# Substitutions in a minibinder against an FHA domain-containing protein

The target is an FHA domain-containing protein from Pseudomonadota.

Target sequence: MTQPRATLQAMTPEAEQASGTQSIPINNLPFRVGREARLGMDKGNLVIKERRKLDHSPNNDIYLIDHGKPLNISREHFLIEKDGNGGYKLVDRGSACGTQVGNNSVGGRDQGGDCPLLPGTVIIIGTPSSPYIYKFTIED

Starting binder: GLFDDLERLFRRFYTPQNAATLRQLFEEESRGGMTEREHLDLARYATAFSVENGLITEAQADEIVREAQKIWRRNQ

Folding the sequences together gives this model.
Amino acid sequence: MTQPRATLQAMTPEAEQASGTQSIPINNLPFRVGREARLGMDKGNLVIKERRKLDHSPNNDIYLIDHGKPLNISREHFLIEKDGNGGYKLVDRGSACGTQVGNNSVGGRDQGGDCPLLPGTVIIIGTPSSPYIYKFTIED
Amino acid sequence: GLFDDLERLFRRFYTPQNAATLRQLFEEESRGGMTEREHLDLARYATAFSVENGLITEAQADEIVREAQKIWRRNQ
Repeated sequence: MTQPRATLQAMTPEAEQASGTQSIPINNLPFRVGREARLGMDKGNLVIKERRKLDHSPNNDIYLIDHGKPLNISREHFLIEKDGNGGYKLVDRGSACGTQVGNNSVGGRDQGGDCPLLPGTVIIIGTPSSPYIYKFTIED
Repeated sequence: GLFDDLERLFRRFYTPQNAATLRQLFEEESRGGMTEREHLDLARYATAFSVENGLITEAQADEIVREAQKIWRRNQ
């Protein structure tokens, strides 16, 4: 008997490009998802921001590259965790654009929020028009 | 090689300090290998961030990405 494998499956070319892979394994919970922000500004100059565990705890388990104008993915967008009953929930981490979880709109305008997350649910990262679309799957 | 060519490209559009920072970013992200797609994604990220912060124009960002692709291919 194998343990179930949770994944996020990219449903659009934009999502696959953002993650660099079609299938994102969810190896640990909570699983944090947010925008790549390895660059910053300091007094008008580019600086490299550290996100490695060696110096600081990373703020995401996967970093997505948002190529959109305007951006849909916040630096700390959402996480997935167990709900205590063998199921899962999605927690919007205060994203600017929100997270669409099936028919539910979660968060947006920095509000945050959460909702149940069932296998097969489609997750849109951002507003309903965002191209960053993933499917939450469980594989036995 | 690849990173010298990239820094030379970046110096056409950025200050020497910012060009060196961008070169360092590419060096760090390339450890363990990098595909052409990953290279272009990094170039697009870096130039989009630069446009957002007023360091370059959108037209310049497009040119940098095109030239970065040529540089990557030339160094394979």

All structures and binding outcomes here are computed predictions, not measurements.

## Step 1: aspartate 41 to alanine, tyrosine 45 to arginine, glutamate 52 to arginine

Problem: On the binder's third helix, Asp41 grazes target Ile65, Tyr45 lies against target residues 36 to 39, and Glu52 has no steady partner. Would these substitutions tighten or loosen the grip?

Solution: Tighten it greatly, the prediction says, and this becomes the incumbent, the design to build on. The binder shifts, and its Arg45 forms a salt bridge with target Glu36. Its Arg52 hydrogen-bonds to the target backbone at Ala18, Ser19 and Tyr63. Both arginines plausibly help, though neither is tested alone.

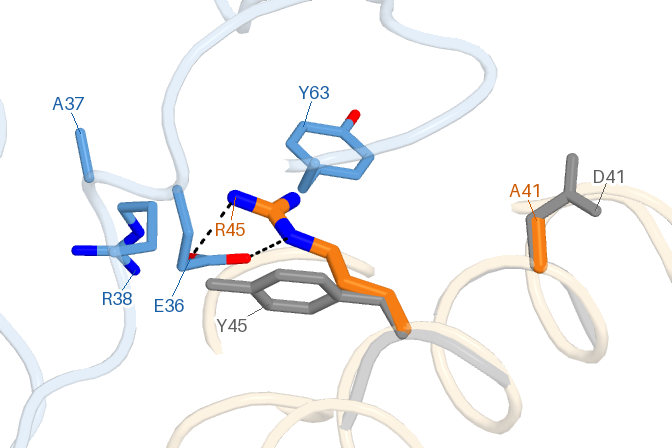
Tyrosine 45 to arginine and aspartate 41 to alanine, with old side chains gray, new ones orange, and target Glu36, Arg38 and Tyr63 blue. Throughout, dashed lines are the polar contacts of just the one model drawn; the discussion ignores those that don't recur across predictions.

## Step 2: glutamate 28 to methionine, arginine 45 to isoleucine, leucine 55 to valine

Problem: Binder Glu28 and Arg45 pair with target Arg38 and Glu36, while binder Leu55, in a loop, touches target Met41 and Leu46. Would these substitutions help or hurt?

Solution: Hurt, badly, in the prediction, so the incumbent stays. No reliable pose emerges, perhaps because both charge pairings are removed.

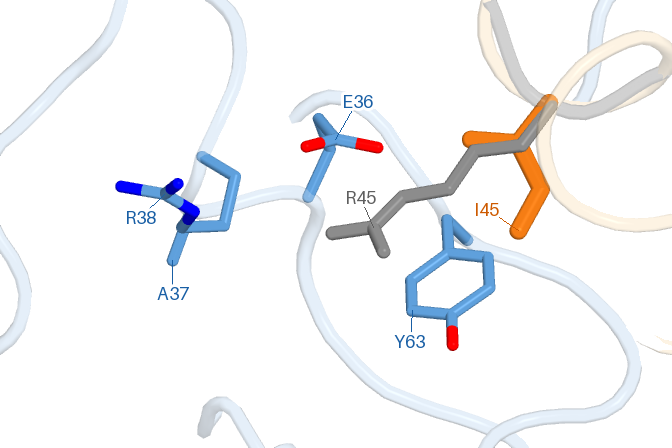
Arginine 45 to isoleucine, overlaid on the earlier pose near target Glu36 and Tyr63.

## Step 3: glutamine 24 to methionine, arginine 45 to lysine, phenylalanine 49 to tyrosine

Problem: Binder Gln24 touches target Ile48, binder Arg45 pairs with target Glu36, and binder Phe49 nestles among target Leu39, Met41, Leu46 and Ile65. Should we anticipate weaker binding?

Solution: Yes, much weaker binding is anticipated, and the variant is dropped. In a shifted pose, binder Lys45 makes no salt bridge and binder Tyr49 loses target Ile65. Positive charge alone may not suffice at position 45.

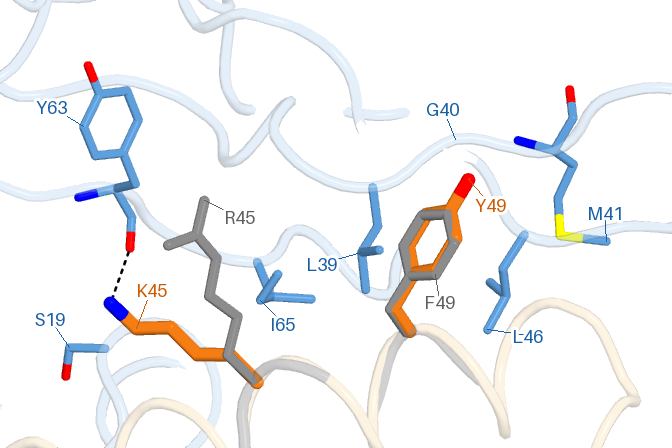
Phenylalanine 49 to tyrosine and arginine 45 to lysine, near target Met41 and Tyr63.

## Step 4: arginine 45 to leucine, arginine 52 to leucine, asparagine 53 to arginine

Problem: The binder's two arginines hold target Glu36 and the target backbone, while its Asn53 touches target Met41. Is the effect on affinity positive, negative or null?

Solution: Negative, as computed, so the incumbent stands. The binder shifts, with its Leu45 against target Glu36 and Tyr63 and its Leu52 against target Gln17 and Ile65. Nonpolar packing apparently cannot replace the polar bonds.

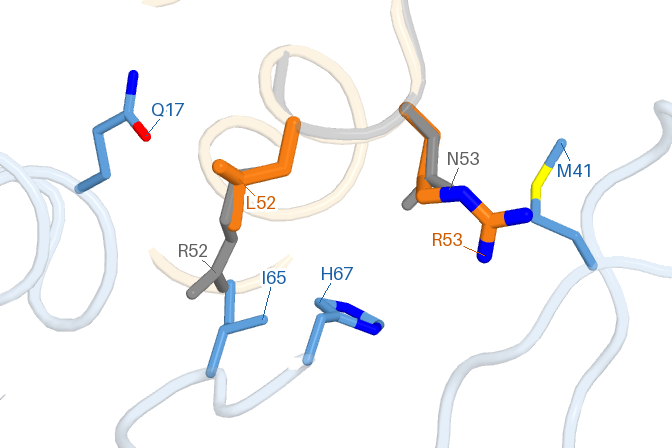
Arginine 52 to leucine and asparagine 53 to arginine, near target Gln17, Met41 and Ile65.

## Step 5: glutamate 29 to lysine, phenylalanine 49 to glutamine, asparagine 53 to serine

Problem: Binder Glu29 pairs with target Arg38 and Arg51, and binder Phe49 and Asn53 share target Met41. Do these substitutions cost any binding?

Solution: Yes, a large predicted loss rules them out. The model cannot place the binder confidently. Likely causes are a lysine facing arginines and a polar glutamine on a greasy patch.

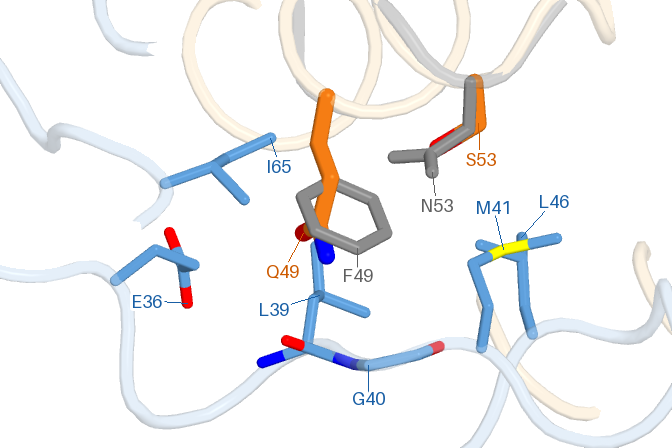
Phenylalanine 49 to glutamine and asparagine 53 to serine, overlaid on the earlier pose near target Met41.

## Step 6: glutamine 17 to valine, asparagine 18 to phenylalanine, threonine 21 to phenylalanine

Problem: On the binder's second helix, Gln17 brushes target Asn45, Asn18 hydrogen-bonds to target Leu46's backbone, and Thr21 rests on the same strand. How does the bound state respond?

Solution: It is strongly destabilised in the model, and nothing is kept. The pose is uncertain; two bulky rings may crowd the strand while removing a hydrogen bond.

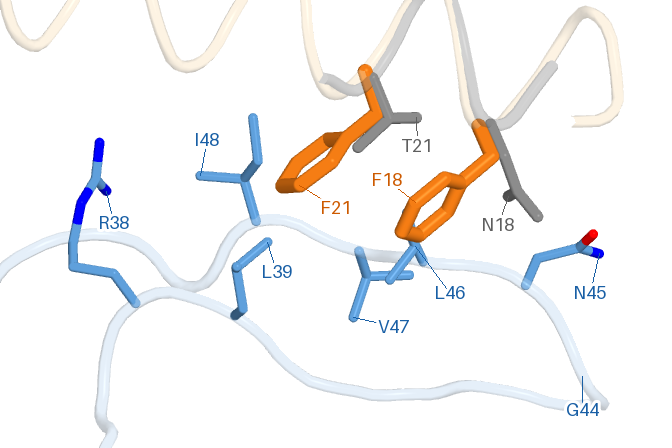
Threonine 21 and asparagine 18 to phenylalanine, overlaid on the earlier pose near target Leu46 and Ile48.

## Step 7: glutamine 17 to glutamate, asparagine 18 to serine, arginine 45 to phenylalanine

Problem: Binder Gln17 and Asn18 sit by target Asn45 and Leu46, and binder Arg45 pairs with target Glu36. Would the grip tighten or loosen?

Solution: Loosen sharply, by prediction, leaving the incumbent in place. Binder Ser18 adds a hydrogen bond to target Asn45, but binder Phe45 cannot form the salt bridge, which probably matters more.

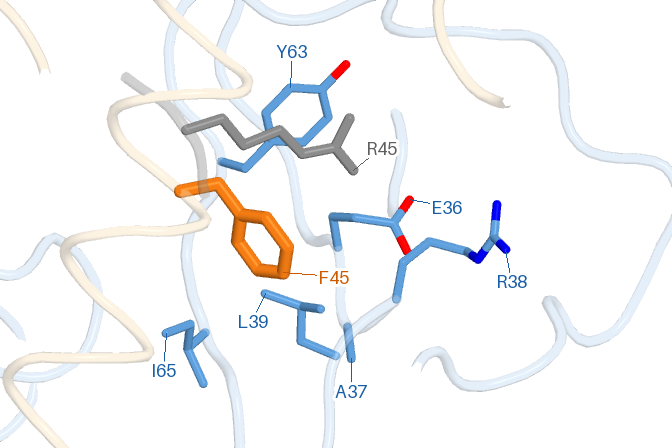
Arginine 45 to phenylalanine, near target Glu36, Leu39 and Tyr63.

## Step 8: leucine 22 to phenylalanine, arginine 45 to isoleucine, arginine 52 to isoleucine

Problem: Binder Leu22 touches target Leu46, and the arginines bond to target Glu36 and the target backbone. Would these hydrophobic replacements help or hurt?

Solution: They are predicted to hurt and are discarded. Binder Phe22 reaches target Leu39 and both isoleucines find packing partners, but the missing polar bonds seem to outweigh this.

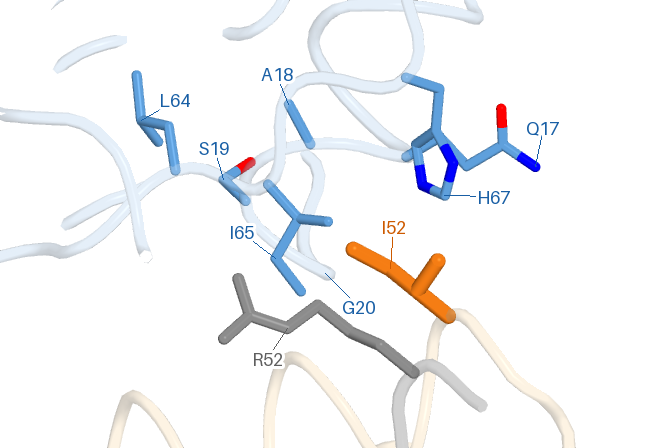
Arginine 52 to isoleucine, near target Gln17, Ile65 and His67.

## Step 9: glutamine 17 to isoleucine, arginine 45 to tyrosine, arginine 52 to glutamate

Problem: Binder Gln17 skims target Asn45, while the arginines engage target Glu36 and the backbone around target Ala18. Would one expect this variant to bind less well?

Solution: Yes, far weaker binding is expected, so the incumbent remains. The pose shifts, binder Glu52 finds no partner, and binder Phe49 loses target Glu36 and Ile65. Binder Ala41 is still present, suggesting that it alone does not explain step 1.

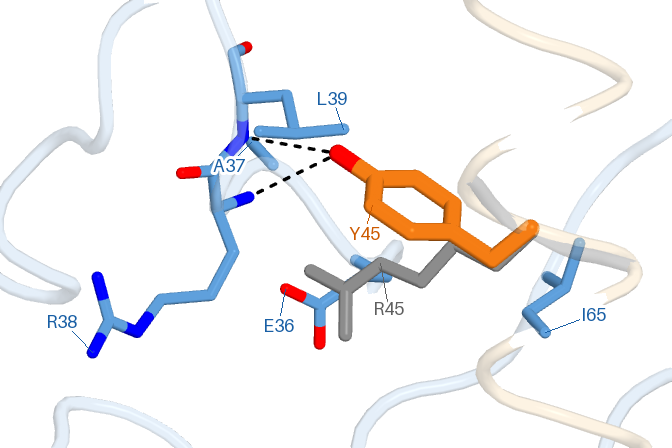
Arginine 45 to tyrosine, near target Glu36, Arg38 and Leu39.

## Step 10: leucine 22 to alanine, leucine 25 to isoleucine, arginine 45 to aspartate

Problem: The binder's two leucines cover target Leu39, Leu46 and Ile48, and its Arg45 pairs with target Glu36. Is the effect on affinity positive, negative or null?

Solution: Strongly negative, as modelled, and the variant is set aside. No dependable pose appears. Aspartate may repel target Glu36, while alanine probably thins the hydrophobic contact.

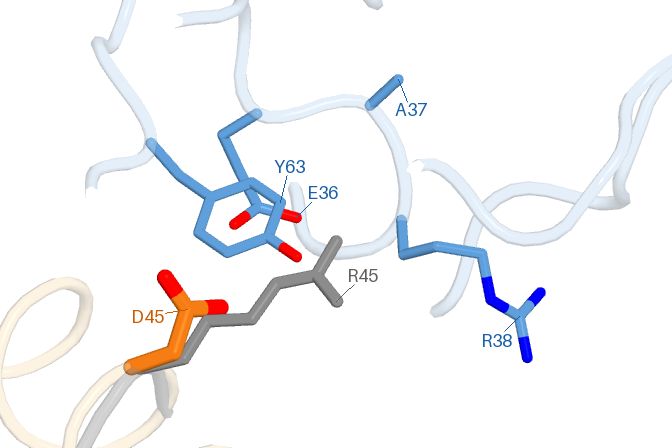
Arginine 45 to aspartate, overlaid on the earlier pose near target Glu36.

## Step 11: asparagine 18 to serine, glutamate 29 to aspartate, asparagine 53 to tyrosine

Problem: Binder Asn18 bonds to target Leu46's backbone, binder Glu29 pairs with target Arg38 and Arg51, and binder Asn53 touches target Met41. Does this cost us any binding?

Solution: No, it gains predicted binding and becomes the incumbent. Binder Ser18 keeps the backbone bond and, along with binder Thr15 and Gln17, hydrogen-bonds to target Asn45. Binder Asp29 retains only target Arg38, while binder Tyr53 spans target Met41 and Ile65. A snugger fit along the strand and broader packing may both contribute.

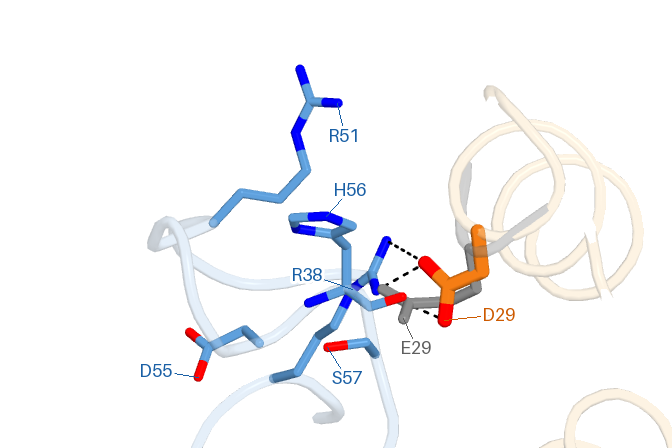
Glutamate 29 to aspartate, near target Arg38 and Arg51.

## Step 12: aspartate 29 to tyrosine, alanine 46 to valine, glutamine 69 to glutamate

Problem: Binder Asp29 pairs with target Arg38, binder Ala46 grazes target Leu39, and Gln69, on the binder's fourth helix, makes no steady contact. What happens to the bound state?

Solution: It is predicted to be greatly destabilised, so the incumbent holds. There is no trustworthy pose, and the old contacts do not explain so large a loss.

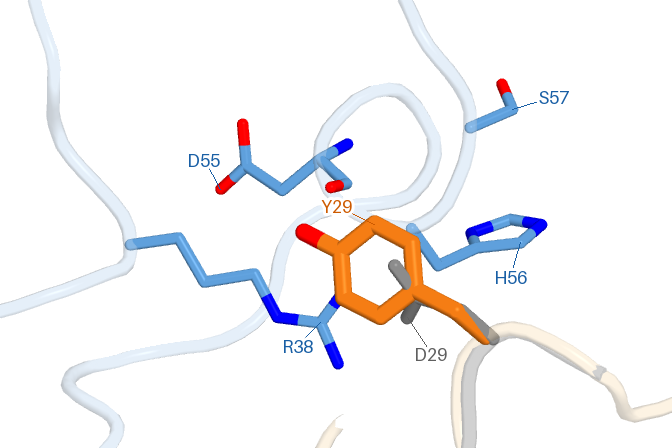
Aspartate 29 to tyrosine, overlaid on the earlier pose near target Arg38 and Asp55.

## Step 13: aspartate 29 to glutamate, alanine 41 to aspartate, arginine 45 to tyrosine

Problem: Binder Asp29 and Arg45 pair with target Arg38 and Glu36, and binder Ala41 brushes target Pro58. Would restoring the starting residues tighten or loosen the grip?

Solution: Loosen it greatly, in the model, and the reversal is dropped. The binder's placement becomes uncertain, plausibly because the bridge to target Glu36 is gone.

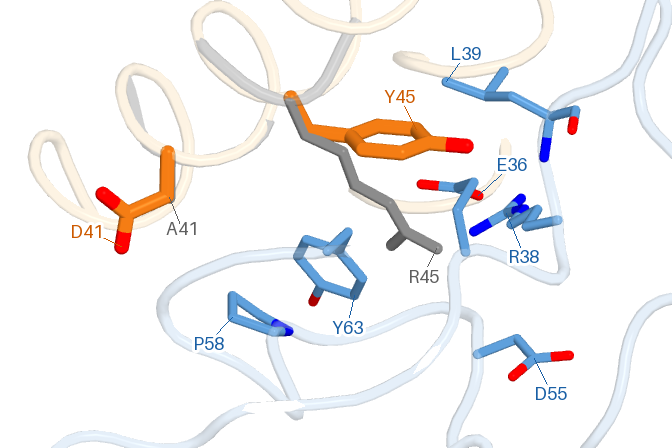
Arginine 45 to tyrosine and alanine 41 to aspartate, overlaid on the earlier pose near target Glu36 and Pro58.

## Step 14: glutamine 17 to arginine, aspartate 29 to glutamate, tyrosine 53 to asparagine

Problem: Binder Gln17 bonds to target Asn45, binder Asp29 pairs with target Arg38, and binder Tyr53 covers target Met41 and Ile65. Would these substitutions help or hurt?

Solution: Hurt severely, by prediction, so none is kept. No clear pose results. Binder Glu29 and Asn53 are tolerated in earlier designs, which casts suspicion on Arg17 or the combination.

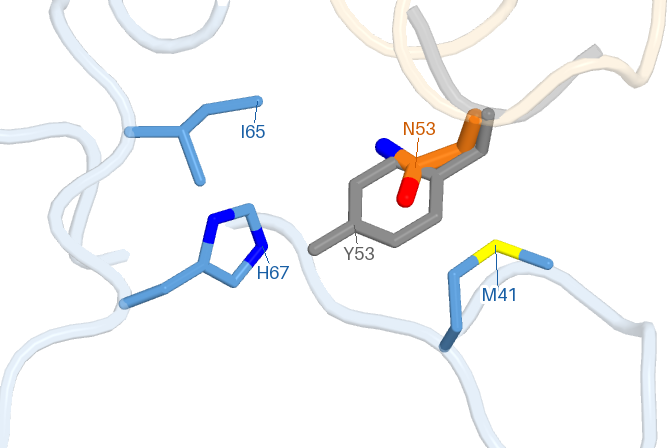
Tyrosine 53 to asparagine, overlaid on the earlier pose near target Met41 and Ile65.

## Step 15: leucine 22 to glutamate, glutamine 24 to arginine, arginine 45 to glutamate

Problem: Binder Leu22, Gln24 and Arg45 meet target Leu46, Ile48 and Glu36, respectively. Should we anticipate weaker binding than the incumbent's?

Solution: Yes, far weaker binding is anticipated, and the incumbent stays. The model settles on no pose. One new glutamate would face a hydrophobic residue and the other an acid, both probably unfavorable.

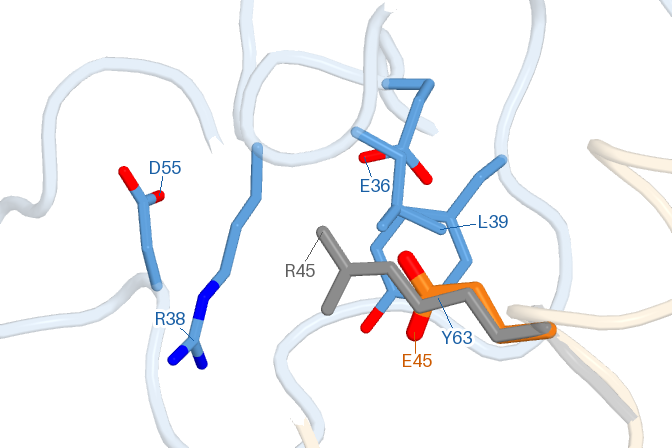
Arginine 45 to glutamate, overlaid on the earlier pose near target Glu36 and Asp55.

## Step 16: threonine 15 to serine, aspartate 29 to tyrosine, alanine 46 to valine

Problem: Binder Thr15, in a loop, bonds to target Asn45, binder Asp29 pairs with target Arg38, and binder Ala46 skims target Leu39. Is the effect on affinity positive, negative or null?

Solution: Positive, as computed, giving a new incumbent. Binder Tyr29 hydrogen-bonds to target Arg38 and Asp55 and lies against target Leu54 and Ser57, while the other two positions keep their contacts. Reaching this target loop may explain the gain. Yet step 12 shares two of these substitutions, and the contacts do not explain the opposite outcomes.

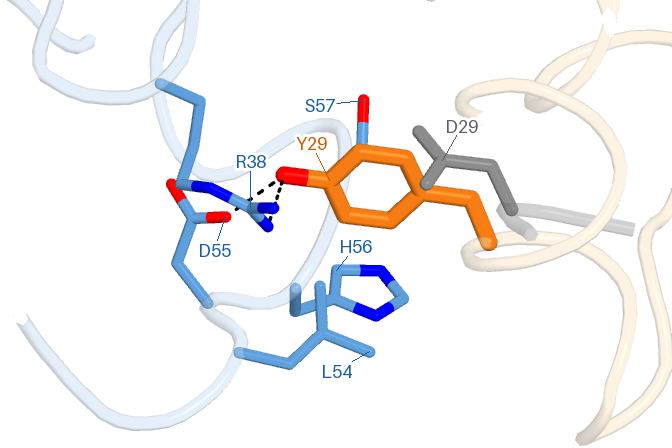
Aspartate 29 to tyrosine, near target Arg38, Leu54, Asp55 and Ser57.

## Step 17: glutamine 17 to asparagine, arginine 45 to leucine, valine 46 to isoleucine

Problem: Binder Gln17 bonds to target Asn45, binder Arg45 now bridges target Glu36 and Asp55, and binder Val46 grazes target Leu39. Is there a cost in binding?

Solution: Yes, a heavy predicted cost, and the variant is discarded. Its pose is unreliable, likely in part because leucine cannot pair with either acid.

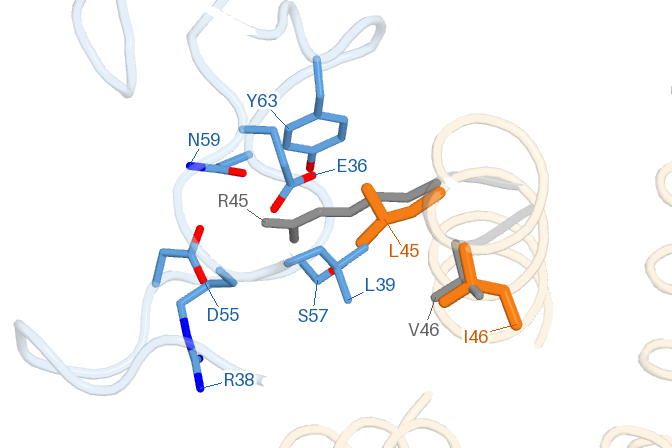
Arginine 45 to leucine and valine 46 to isoleucine, overlaid on the earlier pose near target Glu36, Leu39 and Asp55.

## Step 18: arginine 52 to tyrosine, tyrosine 53 to leucine, leucine 55 to isoleucine

Problem: Binder Arg52 bonds to the target backbone at Ala18 and Tyr63, while binder Tyr53 and Leu55 share target Met41. How is the bound state affected?

Solution: It is destabilised in the prediction, so the incumbent stands. The pose shifts, binder Tyr52 bonds to target His67 instead, and binder Leu53 lacks tyrosine's contact with target Ile65. The lost backbone bonds probably contribute.

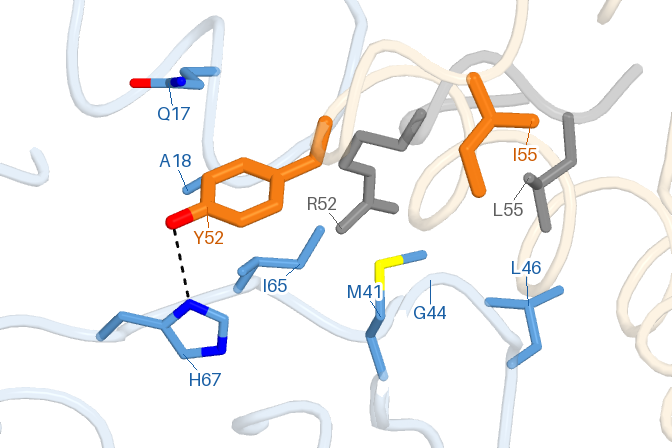
Arginine 52 to tyrosine and leucine 55 to isoleucine, near target Met41, Leu46 and His67.

## What this target wants from a binder

The best design combines steps 1, 11 and 16. Its modelled interface is confident, and it is predicted to bind far better than the start.

Final binder: GLFDDLERLFRRFYSPQSAATLRQLFEEYSRGGMTEREHLALARRVTAFSVRYGLITEAQADEIVREAQKIWRRNQ

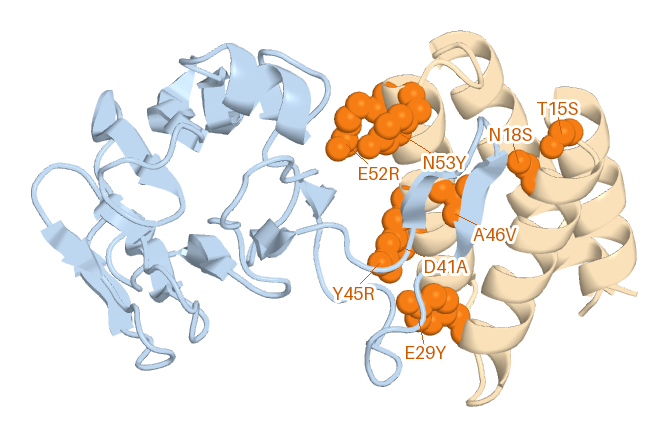
The final complex, with the target pale blue, the binder pale orange, and side chains that differ from the start as orange spheres.

The predictions favor arginine at binder position 45, facing target Glu36 and Asp55, and at 52, where it can donate hydrogen bonds to the target backbone. They also favor hydrophobic cover from binder Leu22, Leu25, Phe49, Tyr53 and Leu55 over target Leu39, Met41, Leu46, Ile48 and Ile65.

Small polar side chains at binder positions 15, 18 and 21 suit the target strand at Asn45 and Leu46. Binder Glu28 complements target Arg38, and binder Tyr29 can reach the loop around target Asp55, though its benefit depends on the accompanying substitutions.

The predictions disfavor replacing either arginine, putting bulky rings at binder positions 18 and 21, or swapping binder Leu22 or Phe49 for a polar residue. Because substitutions always come in groups here, each single-position preference remains an inference.